The target was a phage gp6-like head-tail connector protein.

Target sequence: MVVTLNEMKNYLRVDYDEDDALIESIIGASERLCMDVVRMDSLEEFSAVENAKISVLYAAAYLYEHREEADHRALTLTLRALLFGARKEAF

Starting minibinder, 88 residues: SLVESREELLGLLKKLKFMVENSDQYTDEEMRKVLEETRIHFEALGVGEMWEDLVEVFDLFVENPANQGFAVDMIQIVISQVEAALRQ

Modelled complex:
């Protein structure tokens, strides 16, 4: 697990428990999305990637606020930038 | 030099970010011209694929202004990475 429930709730500024199951589901989806961006199948391998945590937080925050929207291409491109070091040499 | 390329890229990206943030004050052509000016610097730094991704998010923003936040965020992410490289 790259991001814990408590870390995600702090990032979202959610201080109640009613959405815990939803947030956990969104964390899982966000981890899968980020892993697909870097083409990794192991969460353990992904957890070592530079910016892995902030990428999952960014994706999860978007999905939590826009659950009904389906445009993931712009999100994917933004995640590609955040995870750039895992894909290419840096600037 | 690579330092000069990074510094020029940083200046252009900050300009582009400001234009996208204030896109009601600029034409799409004006913003795209600045984006095109960044191309040579991305290429000089060996990261031309990042320029292609930036062009794509910009096109998504032009097609749908609801993507403005993603475009601004992506530009800022690249700015931060260029700044980190200049500090090393």
């Amino acid at each position: 697990m790259v991001v814990t429930l408590n870390e995600m709730k702090n990032y979202l500024r959610v201080d109640y428990d009613e959405d815990d199951a939803l947030i956990e589901s969104i964390i899982g989806a966000s981890e899968r999305l980020c892993m697909d961006v870097v083409r990794m199948d192991s969460l353990e391998e992904f957890s070592a990637v530079e910016n892995a945590k902030i990428s999952v937080l960014y994706a999860a925050a978007y999905l939590y606020e826009h659950r009904e929207e389906a445009d993931h291409r712009a999100l994917t491109l933004t995640l590609r930038a955040l995870l750039f070091g895992a894909r290419k040499e840096a600037f | 030099s690579l330092v000069e390329s990074r510094e020029e890229l940083l200046g252009l990206l900050k300009k582009l970010k400001f234009m996208v943030e204030n896109s009601d004050q600029y034409t799409d052509e004006e913003m795209r011209k600045v984006l095109e000016e960044t191309r040579i610097h991305f290429e000089a730094l060996g990261v031309g694929e990042m320029w292609e991704d930036l062009v794509e998010v910009f096109d998504l923003f032009v097609e749908n202004p609801a993507n403005q936040g993603f475009a601004v965020d992506m530009i800022q992410i690249v700015i931060s990475q260029v700044e980190a490289a200049l500090r090393q």

Every complex described here was modelled, and every binding outcome is a prediction drawn from those models rather than a measurement.

The first mutant was Glu56→Arg, in the binder's third helix, where the glutamate formed a salt bridge with target Arg73 and lay against Leu77. Predicted binding after the mutation was about the same, and the starting design was kept. The arginine lost the bridge but still met target Leu77, which may have sufficed in this background.

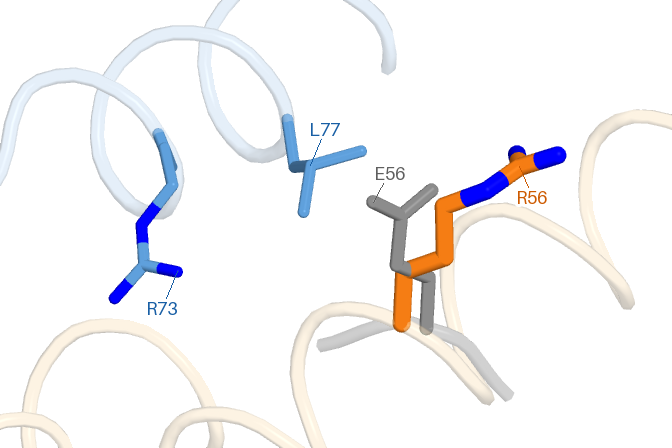
Glu56→Arg beside target Arg73 and Leu77, with the old side chain gray, the new one orange and target residues blue. In every panel, a dashed line is a polar contact in that particular model; a bond that most other predictions lack is treated as absent in the text.

Phe70→Tyr/Ile77→Ala altered helix 4, where the phenylalanine sat among target Tyr58, Tyr62, Ala74 and Leu75, and the isoleucine covered target Ala81 and Leu82. With this pair, the models suggested, the binder might well bind less avidly. The tyrosine hydrogen-bonded to target His66 but left Tyr58 and Leu75, while the alanine kept the isoleucine's partners. Either the added hydroxyl or the lost bulk could have been responsible.

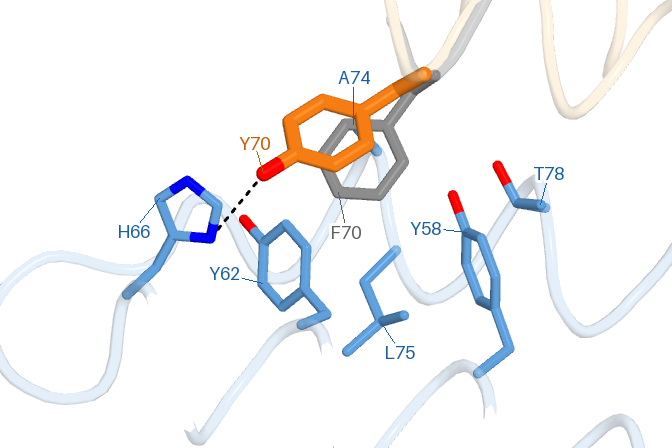
Phe70→Tyr among target Tyr58, Tyr62, His66, Ala74 and Leu75.

Val82→Asn replaced a helix 4 residue that rested on Phe91, the target's last residue. Where this mutation was made, predicted affinity was essentially preserved. The asparagine found no lasting partner, binder Phe42 and Met50 lost target Phe91, and binder Met74 lost target Leu77, so those contacts appeared dispensable. The valine was retained.

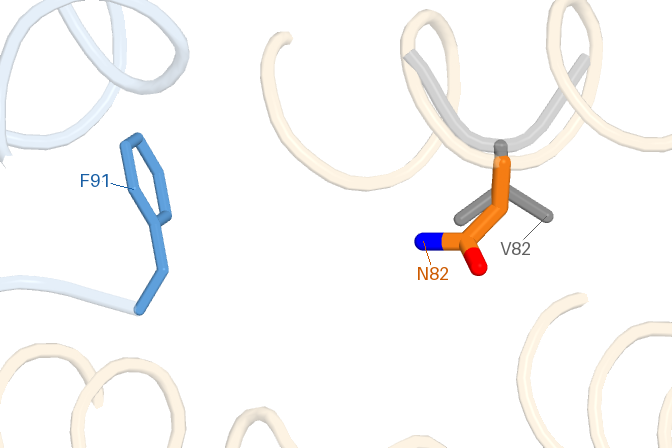
Val82→Asn next to target Phe91.

Asp53→Leu changed a helix 3 aspartate that touched target Leu77 and paired with the charge of Arg80. Set against the best design so far, this mutant was predicted to bind far more weakly. It could not be placed on the target with any confidence, so I can only infer that the acidic group mattered.

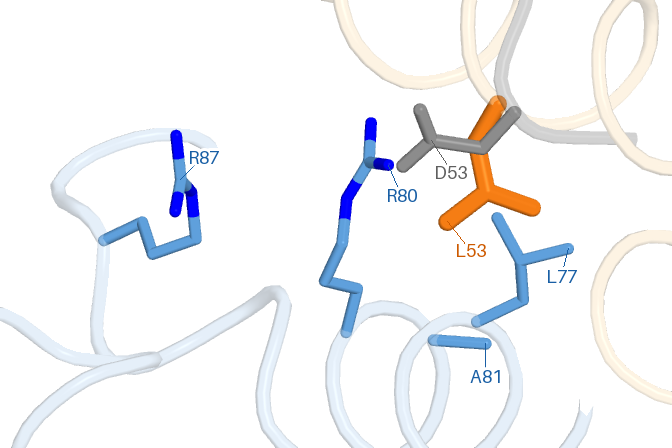
Asp53→Leu with target Leu77, Arg80, Ala81 and Arg87.

Asp73→Gly removed a helix 4 side chain that leaned on target Tyr58 and hydrogen-bonded to it. The computed result was weaker binding. Glycine made no persistent contact with the target, and its flexibility may also have loosened the helix.

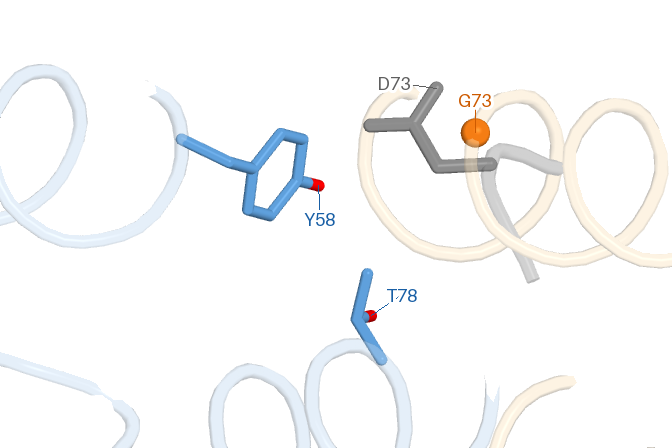
Asp73→Gly near target Tyr58 and Thr78.

Leu60→Asp/Ile77→Met changed the helix 3 leucine lying against target Arg73 and Ala74, along with the isoleucine over target Ala81 and Leu82. Binding after these mutations was predicted to be weaker. The methionine kept the old partners and added target Thr78, but binder Asp60 gave up the leucine's contacts and sat near target Asp71. Repulsion between the acids was a plausible cause, though the pair did not isolate it.

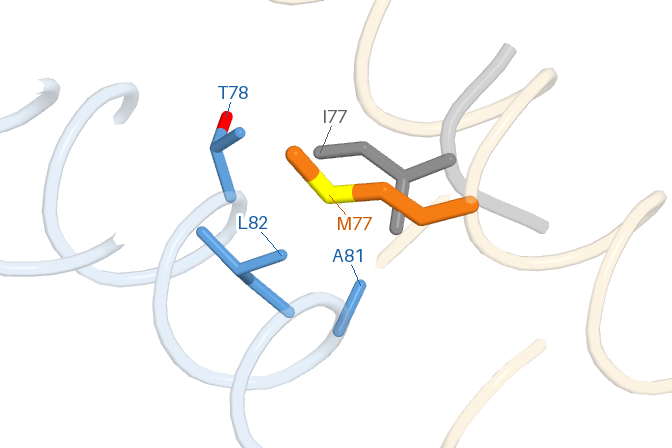
Ile77→Met against target Thr78, Ala81 and Leu82.

Asp53→Met put a flexible, uncharged chain in place of the aspartate that met target Leu77 and Arg80. With methionine there, the modelled binder looked likely to bind far less avidly. Again no reliable bound arrangement emerged. Since branched and unbranched hydrophobic residues fared alike, the missing salt bridge seemed a better explanation than shape.

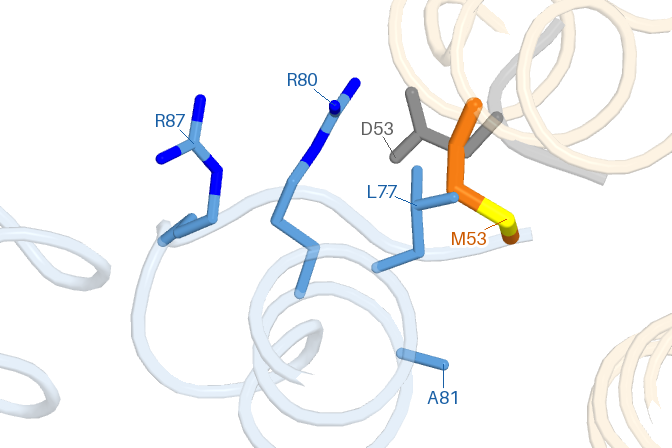
Asp53→Met with target Leu77, Arg80, Ala81 and Arg87.

Phe70→Tyr then came alone, at the site lined by target Tyr58, Tyr62, Ala74 and Leu75. Where the hydroxyl was added, computed affinity slipped. The ring stayed against target Tyr62 and Ala74 and gained a hydrogen bond to Tyr62, but again lost Tyr58 and Leu75. The longer, more polar side chain apparently fitted this largely nonpolar patch less well.

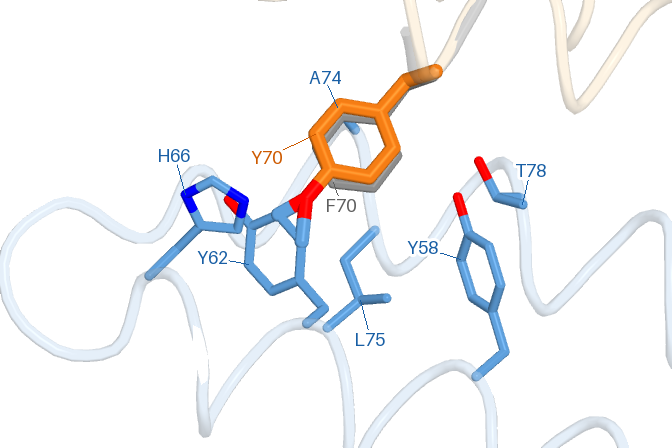
Phe70→Tyr with target Tyr58, Tyr62, Ala74, Leu75 and Thr78.

Val47→Tyr/Glu49→Trp replaced a loop valine that contacted target Phe84 and Phe91, and a helix 3 glutamate that only grazed target Arg87. Compared with the best design so far, its predicted binding was far inferior. The models gave no trustworthy placement from which to read contacts. Two large rings may have crowded this end of the interface, but neither could be singled out.

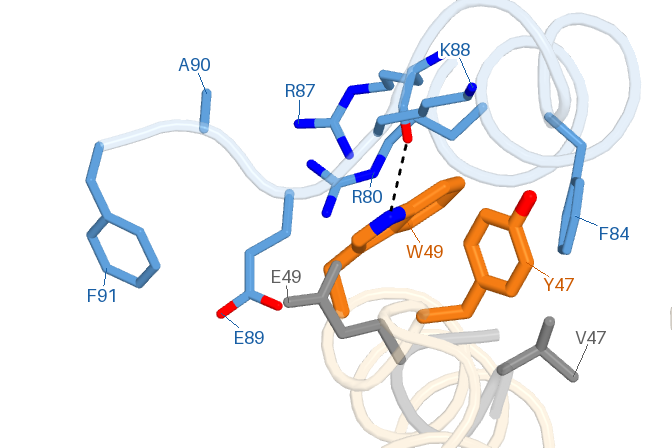
Val47→Tyr/Glu49→Trp near target Arg80, Phe84, Arg87 and Phe91.

Ile77→Leu/Gln81→Asn made two conservative changes in helix 4. The isoleucine lay on target Ala81 and Leu82, while the glutamine hydrogen-bonded to the backbone of target Ala81 and touched Phe91. The calculation gave weaker binding. Both replacements kept those interactions, but other contacts shifted: alongside some gains, binder Met50 lost target Ala81 and Phe91, and binder Leu60 lost target Ala74. The helices may have seated differently, though the contacts offered no clear explanation.

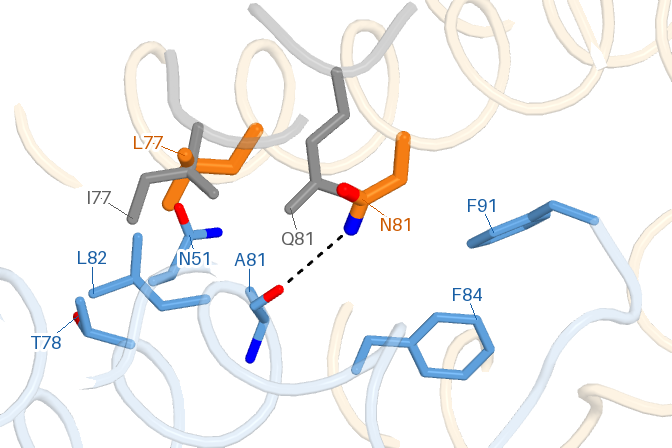
Ile77→Leu/Gln81→Asn facing target Ala81, Leu82, Phe84 and Phe91.

Val57→Ser/Met74→Ala shortened side chains on neighbouring helices. The valine, in helix 3, just brushed target Leu77, and the methionine, in helix 4, pressed on target Leu77 and Ala81. Predicted binding after these mutations was far stronger, and this became the best design so far, with both carried forward. Binder Ser57 only skimmed target Leu77, as binder Ala74 did target Thr78, but binder Asp53 now lay against target Arg80 as well as pairing with its charge. Removing bulk may have let the helices settle closer, although the credit could not be divided between the mutations.

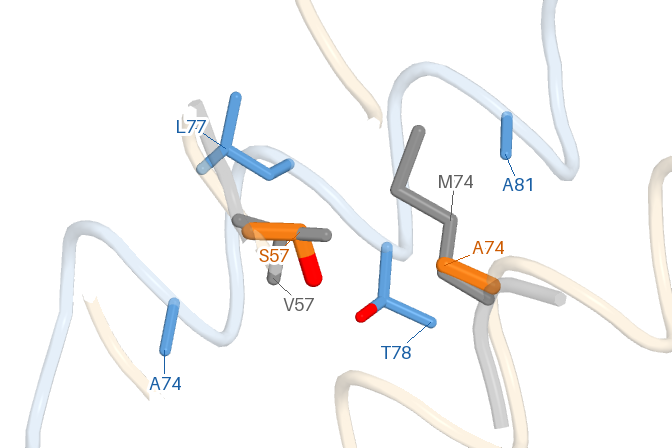
Val57→Ser/Met74→Ala opposite target Ala74, Leu77, Thr78 and Ala81.

On this new background, Glu56→Tyr replaced the glutamate that bridged to target Arg73 and touched Leu77. With tyrosine, the binder was expected to bind much less avidly. The ring kept target Leu77, and binder Glu63 took up a salt bridge with target Arg73. Because arginine had been tolerated here earlier, lost charge alone was an incomplete explanation; the rigid ring may have fitted poorly, or the trimmed interface may have depended more on the glutamate.

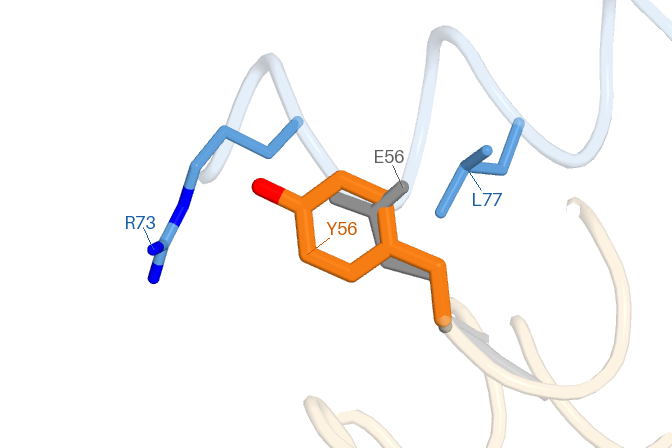
Glu56→Tyr beside target Arg73 and Leu77.

Leu60→Asp/Val82→Trp exchanged the leucine on target Arg73 and Ala74 and the valine on target Phe91. Where both were changed, predicted affinity fell. The aspartate reached target Leu77 but again lay near Asp71, the tryptophan held no stable contact, and the salt bridges along binder helix 3 rearranged. Both mutants carrying Asp60 had now lost ground, which was consistent with charge repulsion without proving it.

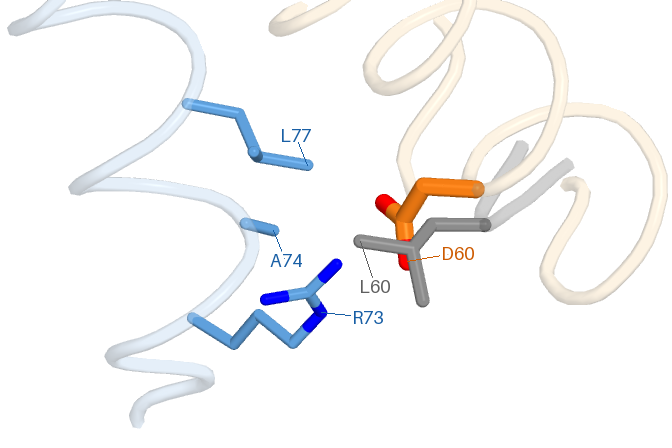
Leu60→Asp with target Arg73, Ala74 and Leu77.

Leu45→Val/Ser57→Glu involved two marginal contacts, the helix 2 leucine with target Phe91 and the serine with target Leu77. Against the best design so far, the mutant's computed binding was much poorer. Yet the valine now rested on target Phe91, and the glutamate lay on target Leu77 and hydrogen-bonded to Thr78. These gains did not explain the result; partly burying a charge at position 57 was one possible cost.

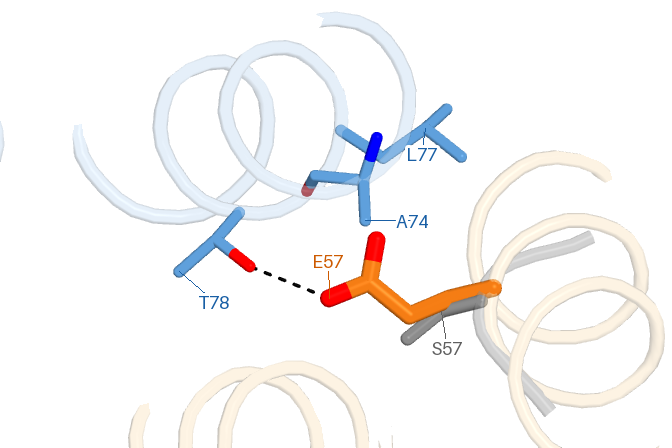
Ser57→Glu near target Ala74, Leu77 and Thr78.

Glu49→Asp/Ser57→Gln changed the same serine, together with a glutamate that by now formed salt bridges with target Arg80 and Arg87. The computation returned essentially unaltered binding, and neither mutation was kept. The aspartate paired with target Lys88 instead, while the glutamine touched target Leu77 and hydrogen-bonded to the target's Thr78 and Ala74 backbone. Position 57 thus seemed able to hold a longer neutral chain, unless the two mutations offset each other.

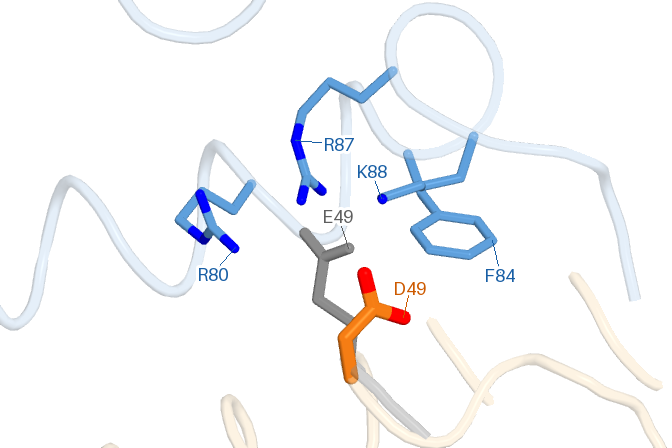
Glu49→Asp among target Arg80, Phe84, Arg87 and Lys88.

Asp73→Glu lengthened the acid that lay against target Tyr58 and hydrogen-bonded to it. Modelled binding after the mutation was weaker. The glutamate touched target Tyr58 and Thr78 but lost the hydrogen bond, and binder Met50 lost target Ala81. Taken with the glycine mutant, this suggested that the aspartate's exact reach mattered, and that charge alone was not enough.

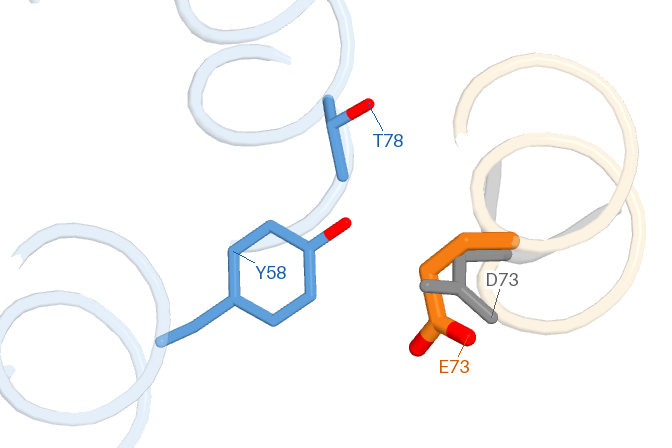
Asp73→Glu near target Tyr58 and Thr78.

Leu45→Val/Glu56→Gln altered the leucine at the fringe of target Phe91 and the glutamate on target Arg73 and Leu77. With these mutations, the prediction ran, the binder might well hold the target less avidly. The valine scarcely reached target Phe91, and the glutamine kept target Leu77 without the salt bridge. That bridge may have counted in this background, but the valine was never tested alone.

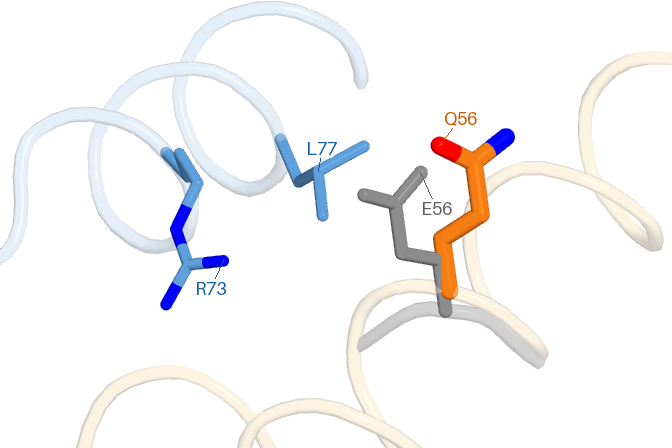
Glu56→Gln beside target Arg73 and Leu77.

Gln81→Met replaced the amide that bonded to the backbone of target Ala81 and touched Phe91. Where this change was made, predicted affinity held about level, and the glutamine stayed. The methionine lay against target Phe84 and Phe91, so added nonpolar contact perhaps compensated for the lost hydrogen bond.

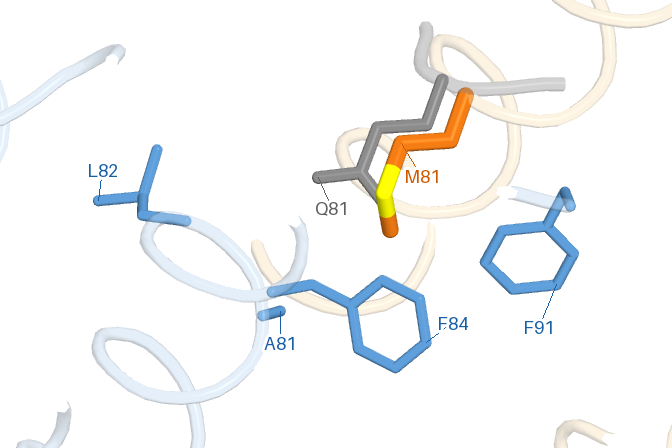
Gln81→Met with target Ala81, Leu82, Phe84 and Phe91.

Phe70→Leu put an aliphatic side chain in place of the ring among target Tyr58, Tyr62, Ala74 and Leu75. Set against the best design so far, its predicted binding was superior, and the mutation was kept. The leucine held all of those partners and its backbone hydrogen-bonded to target Thr78, while binder Ser57 and Ala74 settled onto target Leu77 and Thr78, respectively. The same backbone bond had appeared in weaker mutants, so a closer fit of the smaller side chain seemed the likelier reason.

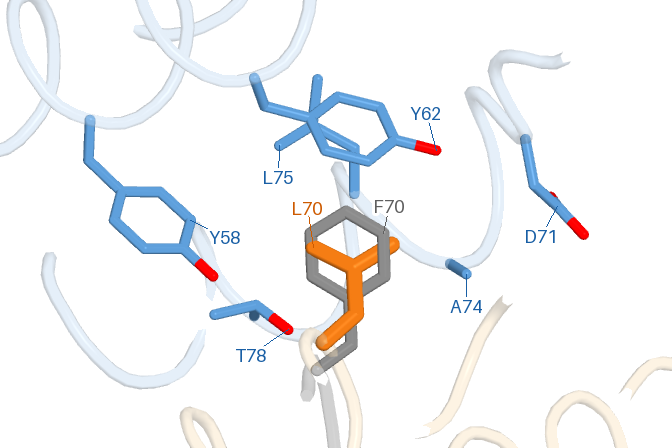
Phe70→Leu among target Tyr58, Tyr62, Ala74, Leu75 and Thr78.

The best design overall carried Val57→Ser/Phe70→Leu/Met74→Ala and was predicted to bind far more strongly than the starting one, through a confidently modelled interface.

Final sequence: SLVESREELLGLLKKLKFMVENSDQYTDEEMRKVLEETRIHFEALGVGEMWEDLVESFDLFVENPANQGLAVDAIQIVISQVEAALRQ

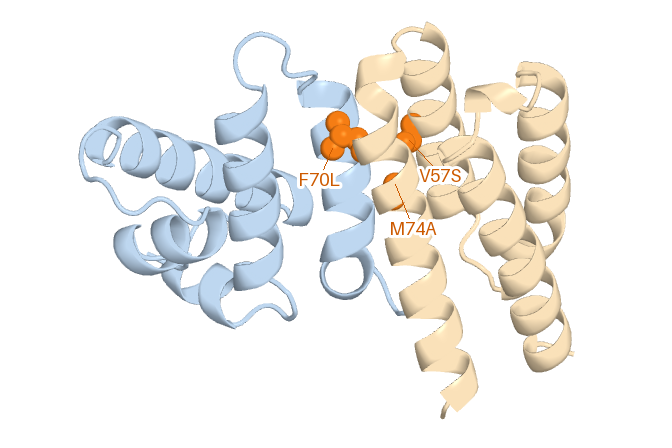
The final complex, with the target pale blue, the binder pale orange and side chains that differ from the start as orange spheres.

For this target, the predictions favored a binder whose third and fourth helices lay along the target's helical surface with little bulk in the middle. Serine at binder position 57 and alanine at 74 worked as a pair, and leucine at 70 suited the patch around target Tyr58 and Tyr62 better than phenylalanine or tyrosine. Around that centre, they favored well-placed acids: binder Asp53 against target Arg80, binder Asp73 against target Tyr58 and, once the centre was trimmed, binder Glu56 against target Arg73. Nonpolar contacts completed the interface, with binder Leu60 on target Arg73 and Ala74, binder Ile77 on target Ala81 and Leu82, and binder Val47 on target Phe84 and Phe91. Binder positions 81 and 82 were more forgiving, accepting methionine and asparagine, respectively.

The predictions argued against hydrophobic replacements at binder position 53, tyrosine at 56 or 70, and removing or lengthening the side chain at 73. On the less certain evidence of paired mutations, they also disfavored acids at 57 or 60 and large aromatic residues at 47 and 49 together.